A nanobody against an HMA domain from Candidatus Pacearchaeota

The nanobody covers a largely helical surface on an HMA domain-containing protein from Candidatus Pacearchaeota, together with neighbouring loops and a lysine on a strand. All structures and binding effects described here are inferred by computation, not observed in experiments.

Target sequence: MEKEINFAIKKGVYCSWCADLMKKTLNQHFALKEIDVDVVKEKVHLITYKRISPKSIILFLKKRGYGLVEEKCISSK

Starting nanobody, numbered sequentially: QVQLVESGGGLVQAGGSLRLSCAASGSSFSILFEGWYRQAPGKERELVAAINLEVGYTYYADSVKGRFTISRDNAKNTVYLQMNSLKPEDTAVYYCAAVLYGSKRPYWGQGTQVTVSS

In the starting model, binder residues F33, Y37, A97, V99, P106 and W108 surround target W17, while binder F33, L47, A50 and Y59 lie against target L21. Binder Y57 and Y59 reach along the same helix to target T25 and Q28, and binder E54 forms a salt bridge with target K11. Every change is made in the binder, and each mutant is compared with the parent sequence, meaning the best design up to that point.

(1) The A50V/E54W mutant, changed in CDR2, is predicted to be a worse binder than the parent sequence. V50 rests on target L21 as alanine does, but W54 gives up the salt bridge to target K11 and finds no stable partner. Binder N52 gains a hydrogen bond to the backbone of target R64, while binder V55 leaves target G65 and binder Y57 loses its hydrogen bond to target T25. The missing charge pair is a plausible cause, although the two changes are not separated.

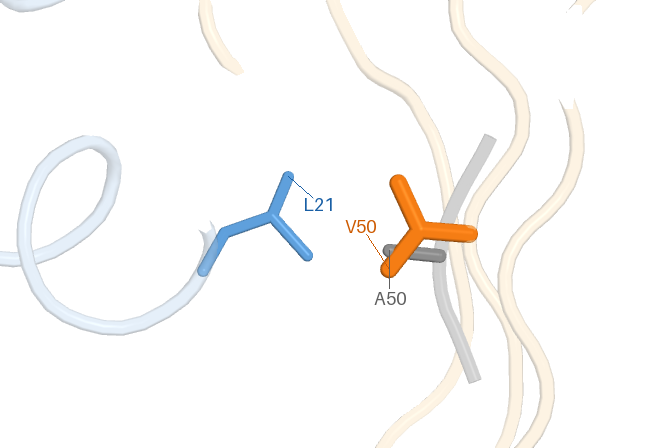
A50V beside target L21, with the old side chain in gray, the new one in orange and the target in blue. The close-ups each come from a single predicted structure, whose polar contacts are dashed; the text follows the consensus of the predictions, so the two can differ.

(2) The E54R mutant is predicted to bind worse and is dropped. The model cannot place it reliably on the target, so its contacts are unknown. Arginine puts a positive charge where glutamate pairs with target K11, and the result suggests that this lysine favors an acidic partner.

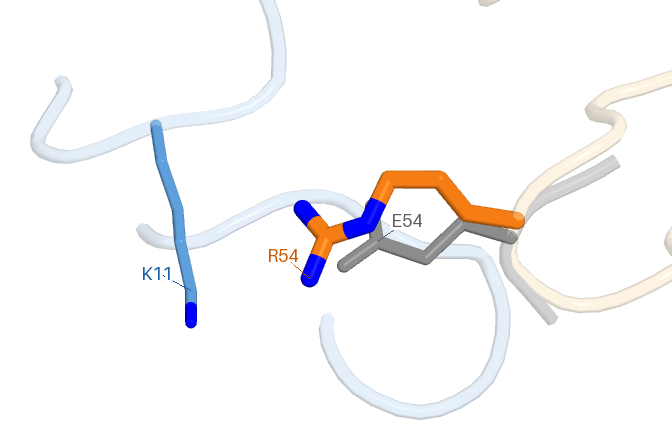
E54R with target K11.

(3) With V99A and P106S in CDR3, the predicted grip on the target tightens. A99 stays against target W17 but withdraws from C15 and C18, and S106 only grazes the target's C15, S16 and W17 where proline packs against W17. Binder L32 gains contact with target G12, while binder Y37 loses its hydrogen bond to W17. These mostly lighter contacts do not explain the gain. Both changes enter the parent sequence.

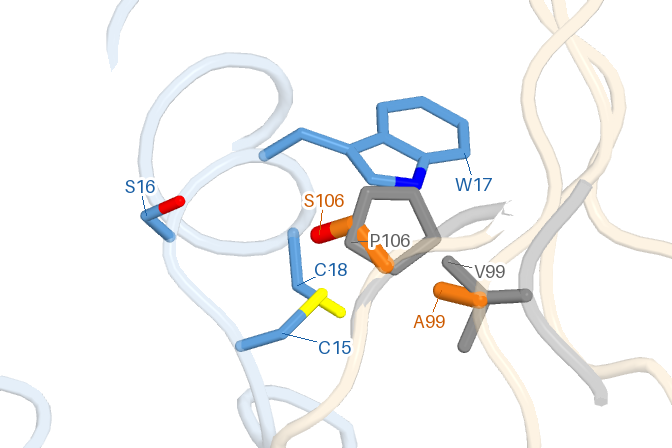
V99A and P106S with target C15, S16, W17 and C18.

(4) After Y59Q in CDR2 and S103M in CDR3, the binder likely binds much more loosely. Y59 lies across target L21, K24 and Q28, whereas Q59 reaches only L21, packing against it and hydrogen-bonding to its backbone. Binder Y60 loses its backbone hydrogen bond to target Q28, and binder Y57 no longer packs against T25. M103, like serine, only brushes target Y14 and C15, so the loss of the ring along the helix is the likelier cause.

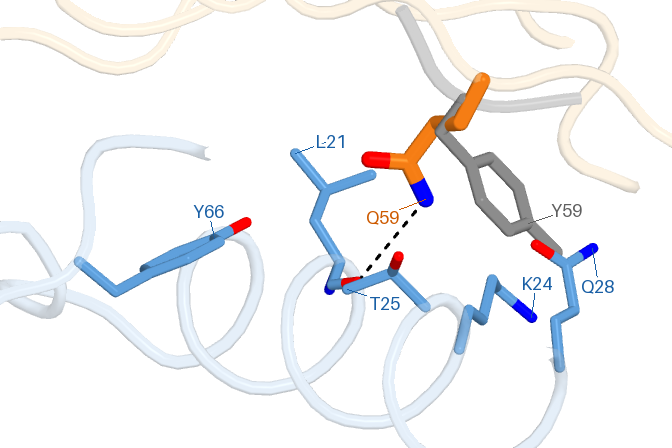
Y59Q with target L21, K24, T25, Q28 and Y66.

(5) With F33E in CDR1 and Y101F in CDR3, predicted engagement of the target is about unchanged, and the parent sequence stays. F33 packs against target W17, L21 and Y66; E33 keeps W17, gives up L21 and hydrogen-bonds to Y66. F101 loses a faint contact with target Y14, and binder S106 gains a hydrogen bond to target S16. The new polar contacts may offset the lost packing.

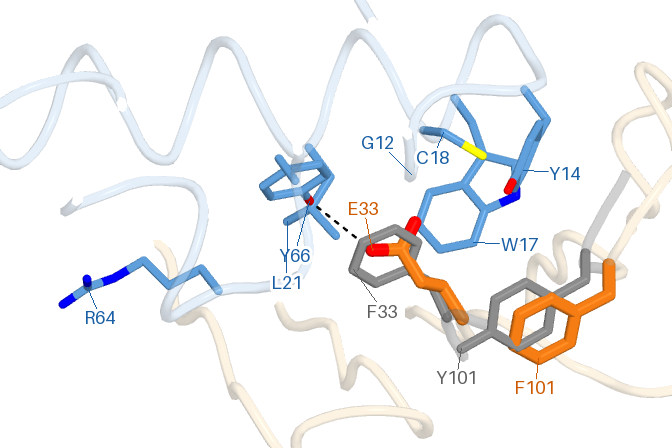
F33E and Y101F with target residues including Y14, W17, L21 and Y66.

(6) The binder with G102F and S106N in CDR3 is a predicted hit comparable to the parent sequence, which is retained. F102 packs against target Y14, which glycine hardly reaches, and binder Y101 joins it there. N106 settles against target C15, but binder A97 loses its packing on W17. More contact at the Y14 loop brings no net benefit in this combination.

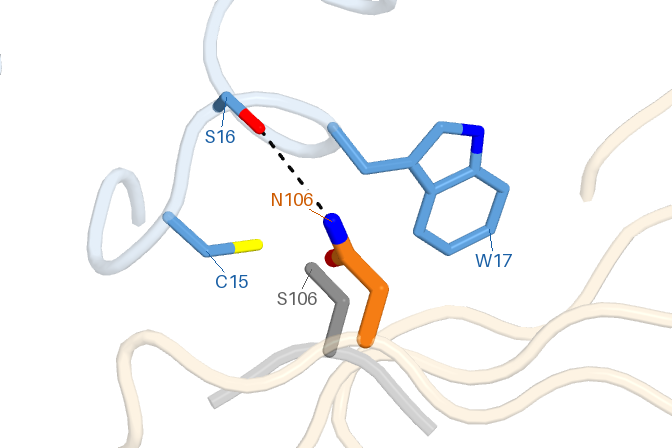
S106N with target C15, S16 and W17.

(7) The Y59H/A97Y mutant is predicted to be a far worse binder than the parent sequence. H59 keeps the contacts with target L21, K24 and Q28 and adds a hydrogen bond to Q28. In CDR3, A97 fits against target W17, but Y97 only skims L21. Binder A99 also loses W17, although S106 and W108 gain contact with it. Tyrosine may be too bulky for position 97, or histidine too small and polar for position 59; this mutant cannot distinguish the two.

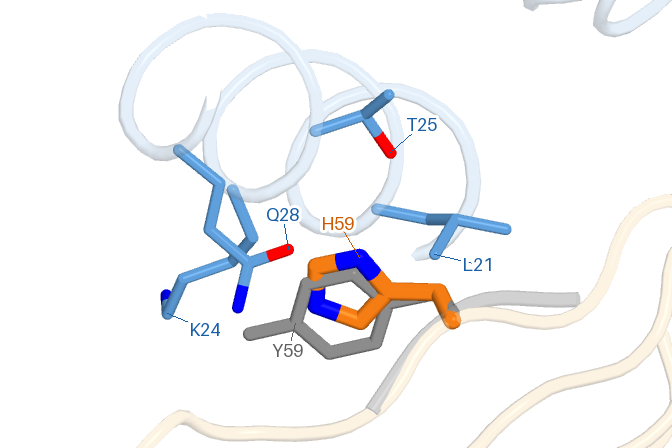
Y59H with target L21, K24, T25 and Q28.

(8) The A99G/G102F mutant shows no clear gain or loss in predicted binding and is not carried forward. Without the alanine methyl group, G99 only brushes target W17, C15 and C18, while F102 again packs against target Y14. The effects may cancel, or both may be small.

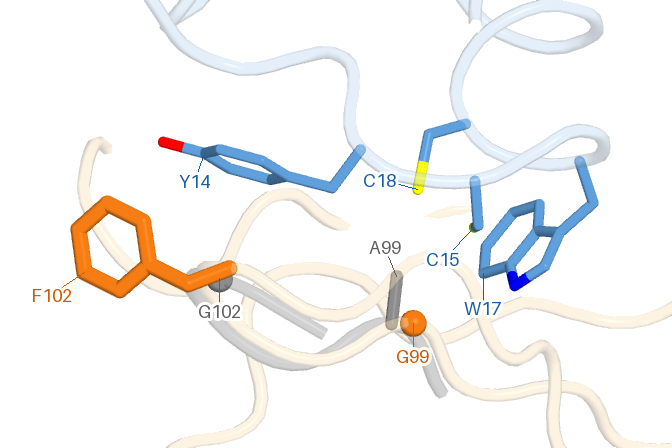
A99G and G102F with target Y14, C15, W17 and C18.

(9) With V55P in CDR2 and G102A in CDR3, the predicted grip loosens, and the parent sequence stays. V55 packs against target R64, whereas P55 makes only a glancing contact with K63, and neighbouring binder E54 loses its salt bridge to target K11. A102 remains marginal at target Y14, although binder Y101 now packs there. Proline restricts the backbone and may pull CDR2 away from its partners.

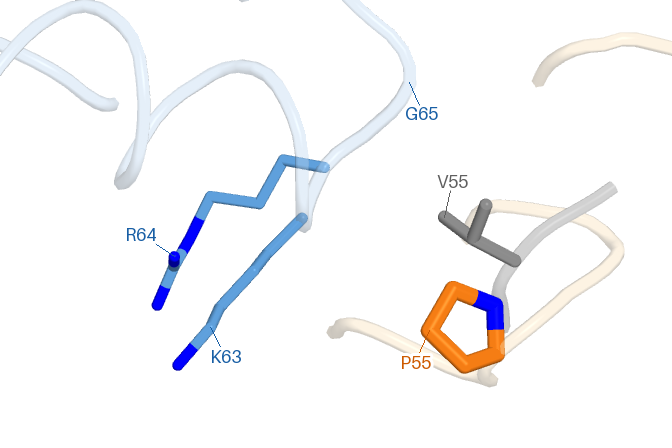
V55P with target K63, R64 and G65.

(10) After F33S and A50Q, the binder likely binds far more loosely and is rejected. No dependable bound structure emerges. In the parent sequence, F33 covers target W17, L21 and Y66, and A50 also touches L21. Serine removes most of one nonpolar side chain and glutamine adds a larger polar group at the other position, so either could spoil the fit to this hydrophobic patch.

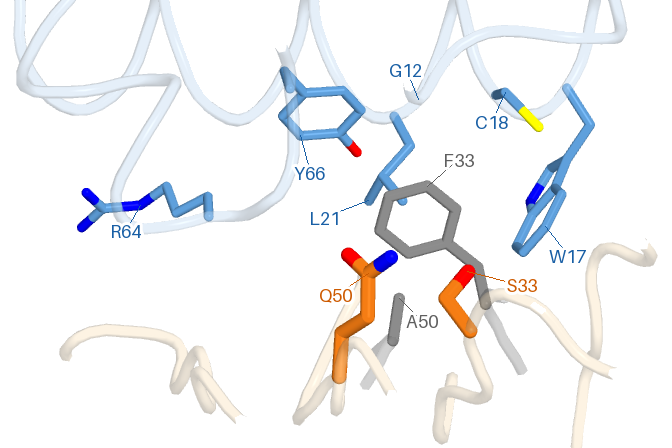
F33S and A50Q with target residues including W17, C18, L21 and Y66.

(11) With F33L in CDR1 and K104R in CDR3, predicted engagement of the target intensifies. L33 keeps target W17 and L21 and exchanges Y66 for C18. R104 lightly touches target Y14 and C15, as lysine does, and extends to V39 and V40. Branched leucine may fit between the helix side chains better than a flat ring, but neither change is tested alone. Both join the parent sequence.

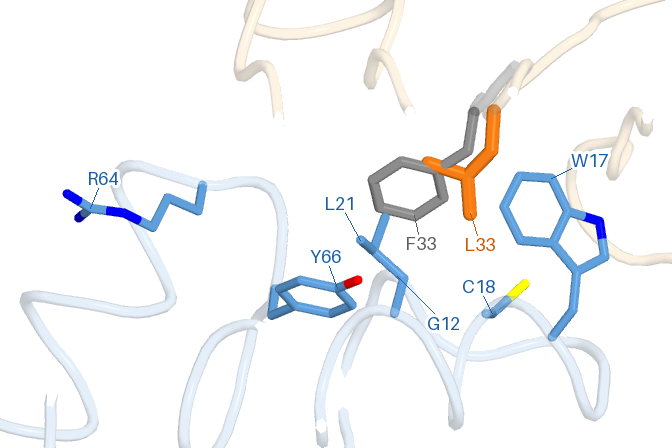
F33L with target residues including W17, C18, L21 and Y66.

(12) The binder with E54G and A97G is a weaker predicted hit than the parent sequence and is set aside. G54 has no side chain to pair with target K11, and G97 retains only a trace of alanine's contact with target W17. Either loss could contribute. The result agrees with the earlier replacements of E54, all of which also fare worse.

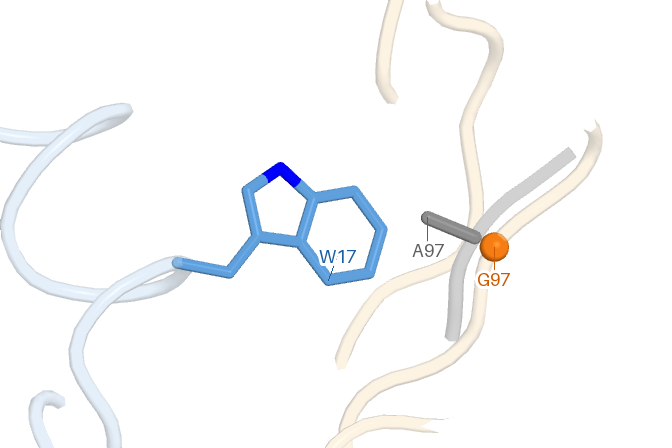
A97G with target W17.

(13) The A50E/G102A mutant is predicted to be a far worse binder than the parent sequence. Its position on the target cannot be modelled with confidence. In the parent sequence, A50 packs against target W17 and L21, a poor setting for a charged carboxylate. Since position 102 is peripheral and accommodates phenylalanine, A50E is the more likely cause.

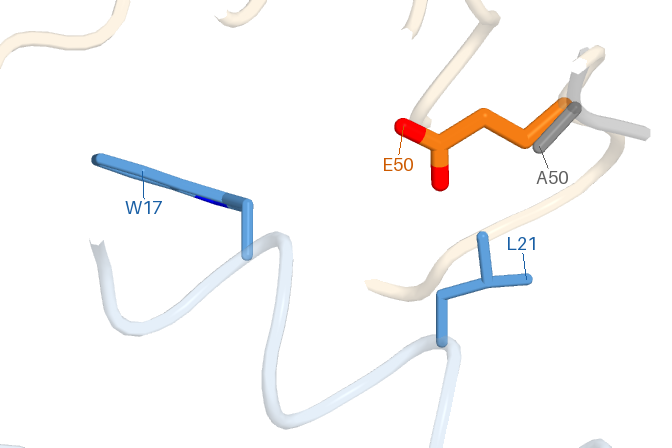
A50E with target W17 and L21.

(14) The Y59F/G102D mutant neither gains nor loses appreciably in predicted binding, so the parent sequence stands. F59 preserves the packing against target L21, K24 and Q28 and adds T25. D102, like glycine, scarcely meets target Y14. This suggests that the ring at position 59 matters more than its hydroxyl group.

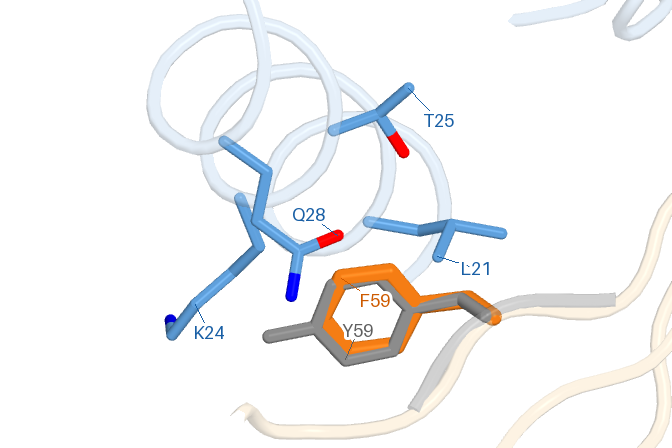
Y59F with target L21, K24, T25 and Q28.

(15) With E34Y in CDR1, the predicted grip on the target tightens. Both glutamate and tyrosine make only slight contact with target W17, and binder A50 loses its packing against that residue. The contacts offer no explanation, and the effect may be indirect, perhaps through the shape of the binder's loops. E34Y becomes part of the parent sequence.

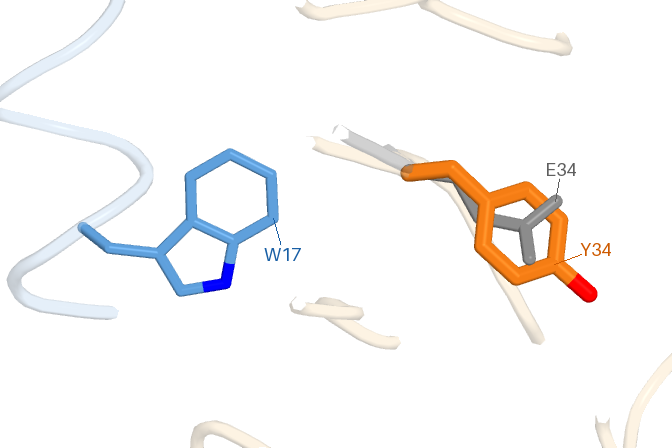
E34Y with target W17.

(16) After Y59N, the binder likely binds much more loosely, and the change is discarded. N59 leaves target L21 and only grazes K24, T25 and Q28. Binder L33 also loses L21, binder Y57 loses its hydrogen bond to T25, and binder Y37 switches its hydrogen bond from target D20 to W17. This single change isolates position 59 and, together with the glutamine, histidine and phenylalanine mutants, points to a need for a large, mostly nonpolar ring.

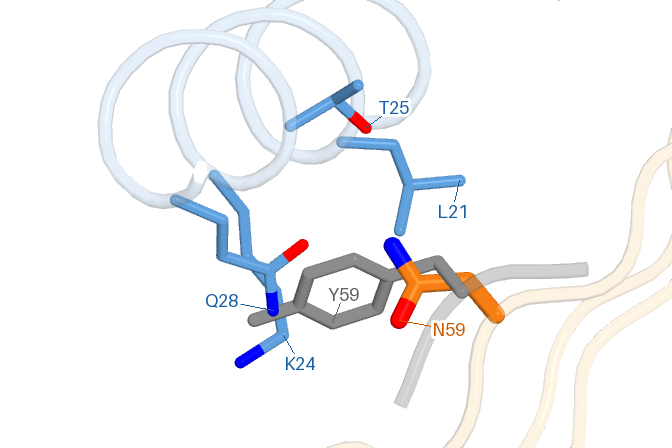
Y59N with target L21, K24, T25 and Q28.

(17) With G35D in CDR1 and S106N in CDR3, predicted engagement of the target wanes sharply. The model gives no trustworthy complex. In the parent sequence, G35 lies just within reach of target W17, and aspartate would add bulk and charge beside that ring. Because S106N is tolerated in mutant 6, G35D is the stronger suspect, though the background differs. Neither change is kept.

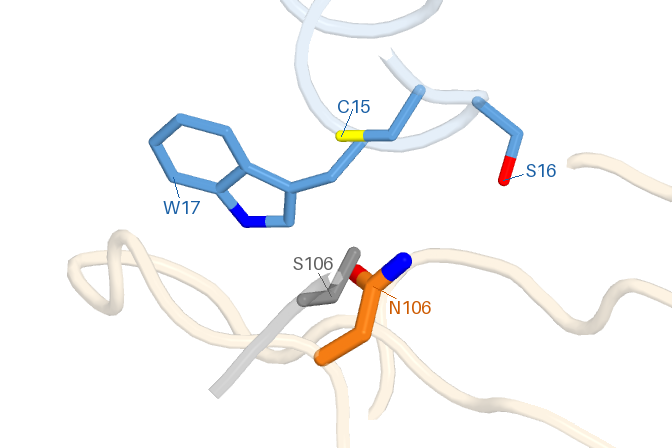
S106N with target C15, S16 and W17.

The best design overall is mutant 15, which carries F33L, E34Y, V99A, K104R and P106S. It is predicted to bind far better than the starting nanobody, and its interface is modelled with confidence.

Final sequence: QVQLVESGGGLVQAGGSLRLSCAASGSSFSILLYGWYRQAPGKERELVAAINLEVGYTYYADSVKGRFTISRDNAKNTVYLQMNSLKPEDTAVYYCAAALYGSRRSYWGQGTQVTVSS

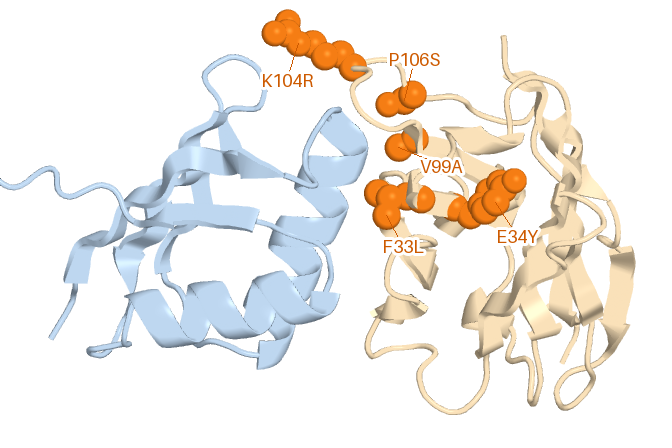
The final complex, with the target in pale blue, the binder in pale orange and the side chains that differ from the start as orange spheres.

The predictions favor a close, mostly nonpolar fit around target W17 and L21. Binder L33 spans both, Y37, A97, A99 and W108 pack against W17, the backbone of A98 hydrogen-bonds to it, and L47 and A50 cover L21. Small residues appear to suit binder positions 35, 50, 97 and 99. Tyrosine is favored at position 34 for reasons the contacts leave open, while R104 and S106 are supported only in combination with other changes.

Further along the helix, the predictions favor tyrosine or phenylalanine at binder position 59, with Y57 hydrogen-bonded to target T25 and with Y60 and D62 bonded to Q28. They also favor glutamate at position 54 opposite target K11, and V55 against target R64. Added packing on target Y14 from position 102 brings no clear predicted benefit. The changes to avoid, several judged only in pairs, are smaller polar residues at 59, loss of the acid at 54, proline at 55, tyrosine at 97, and polar or charged side chains at 35 and 50.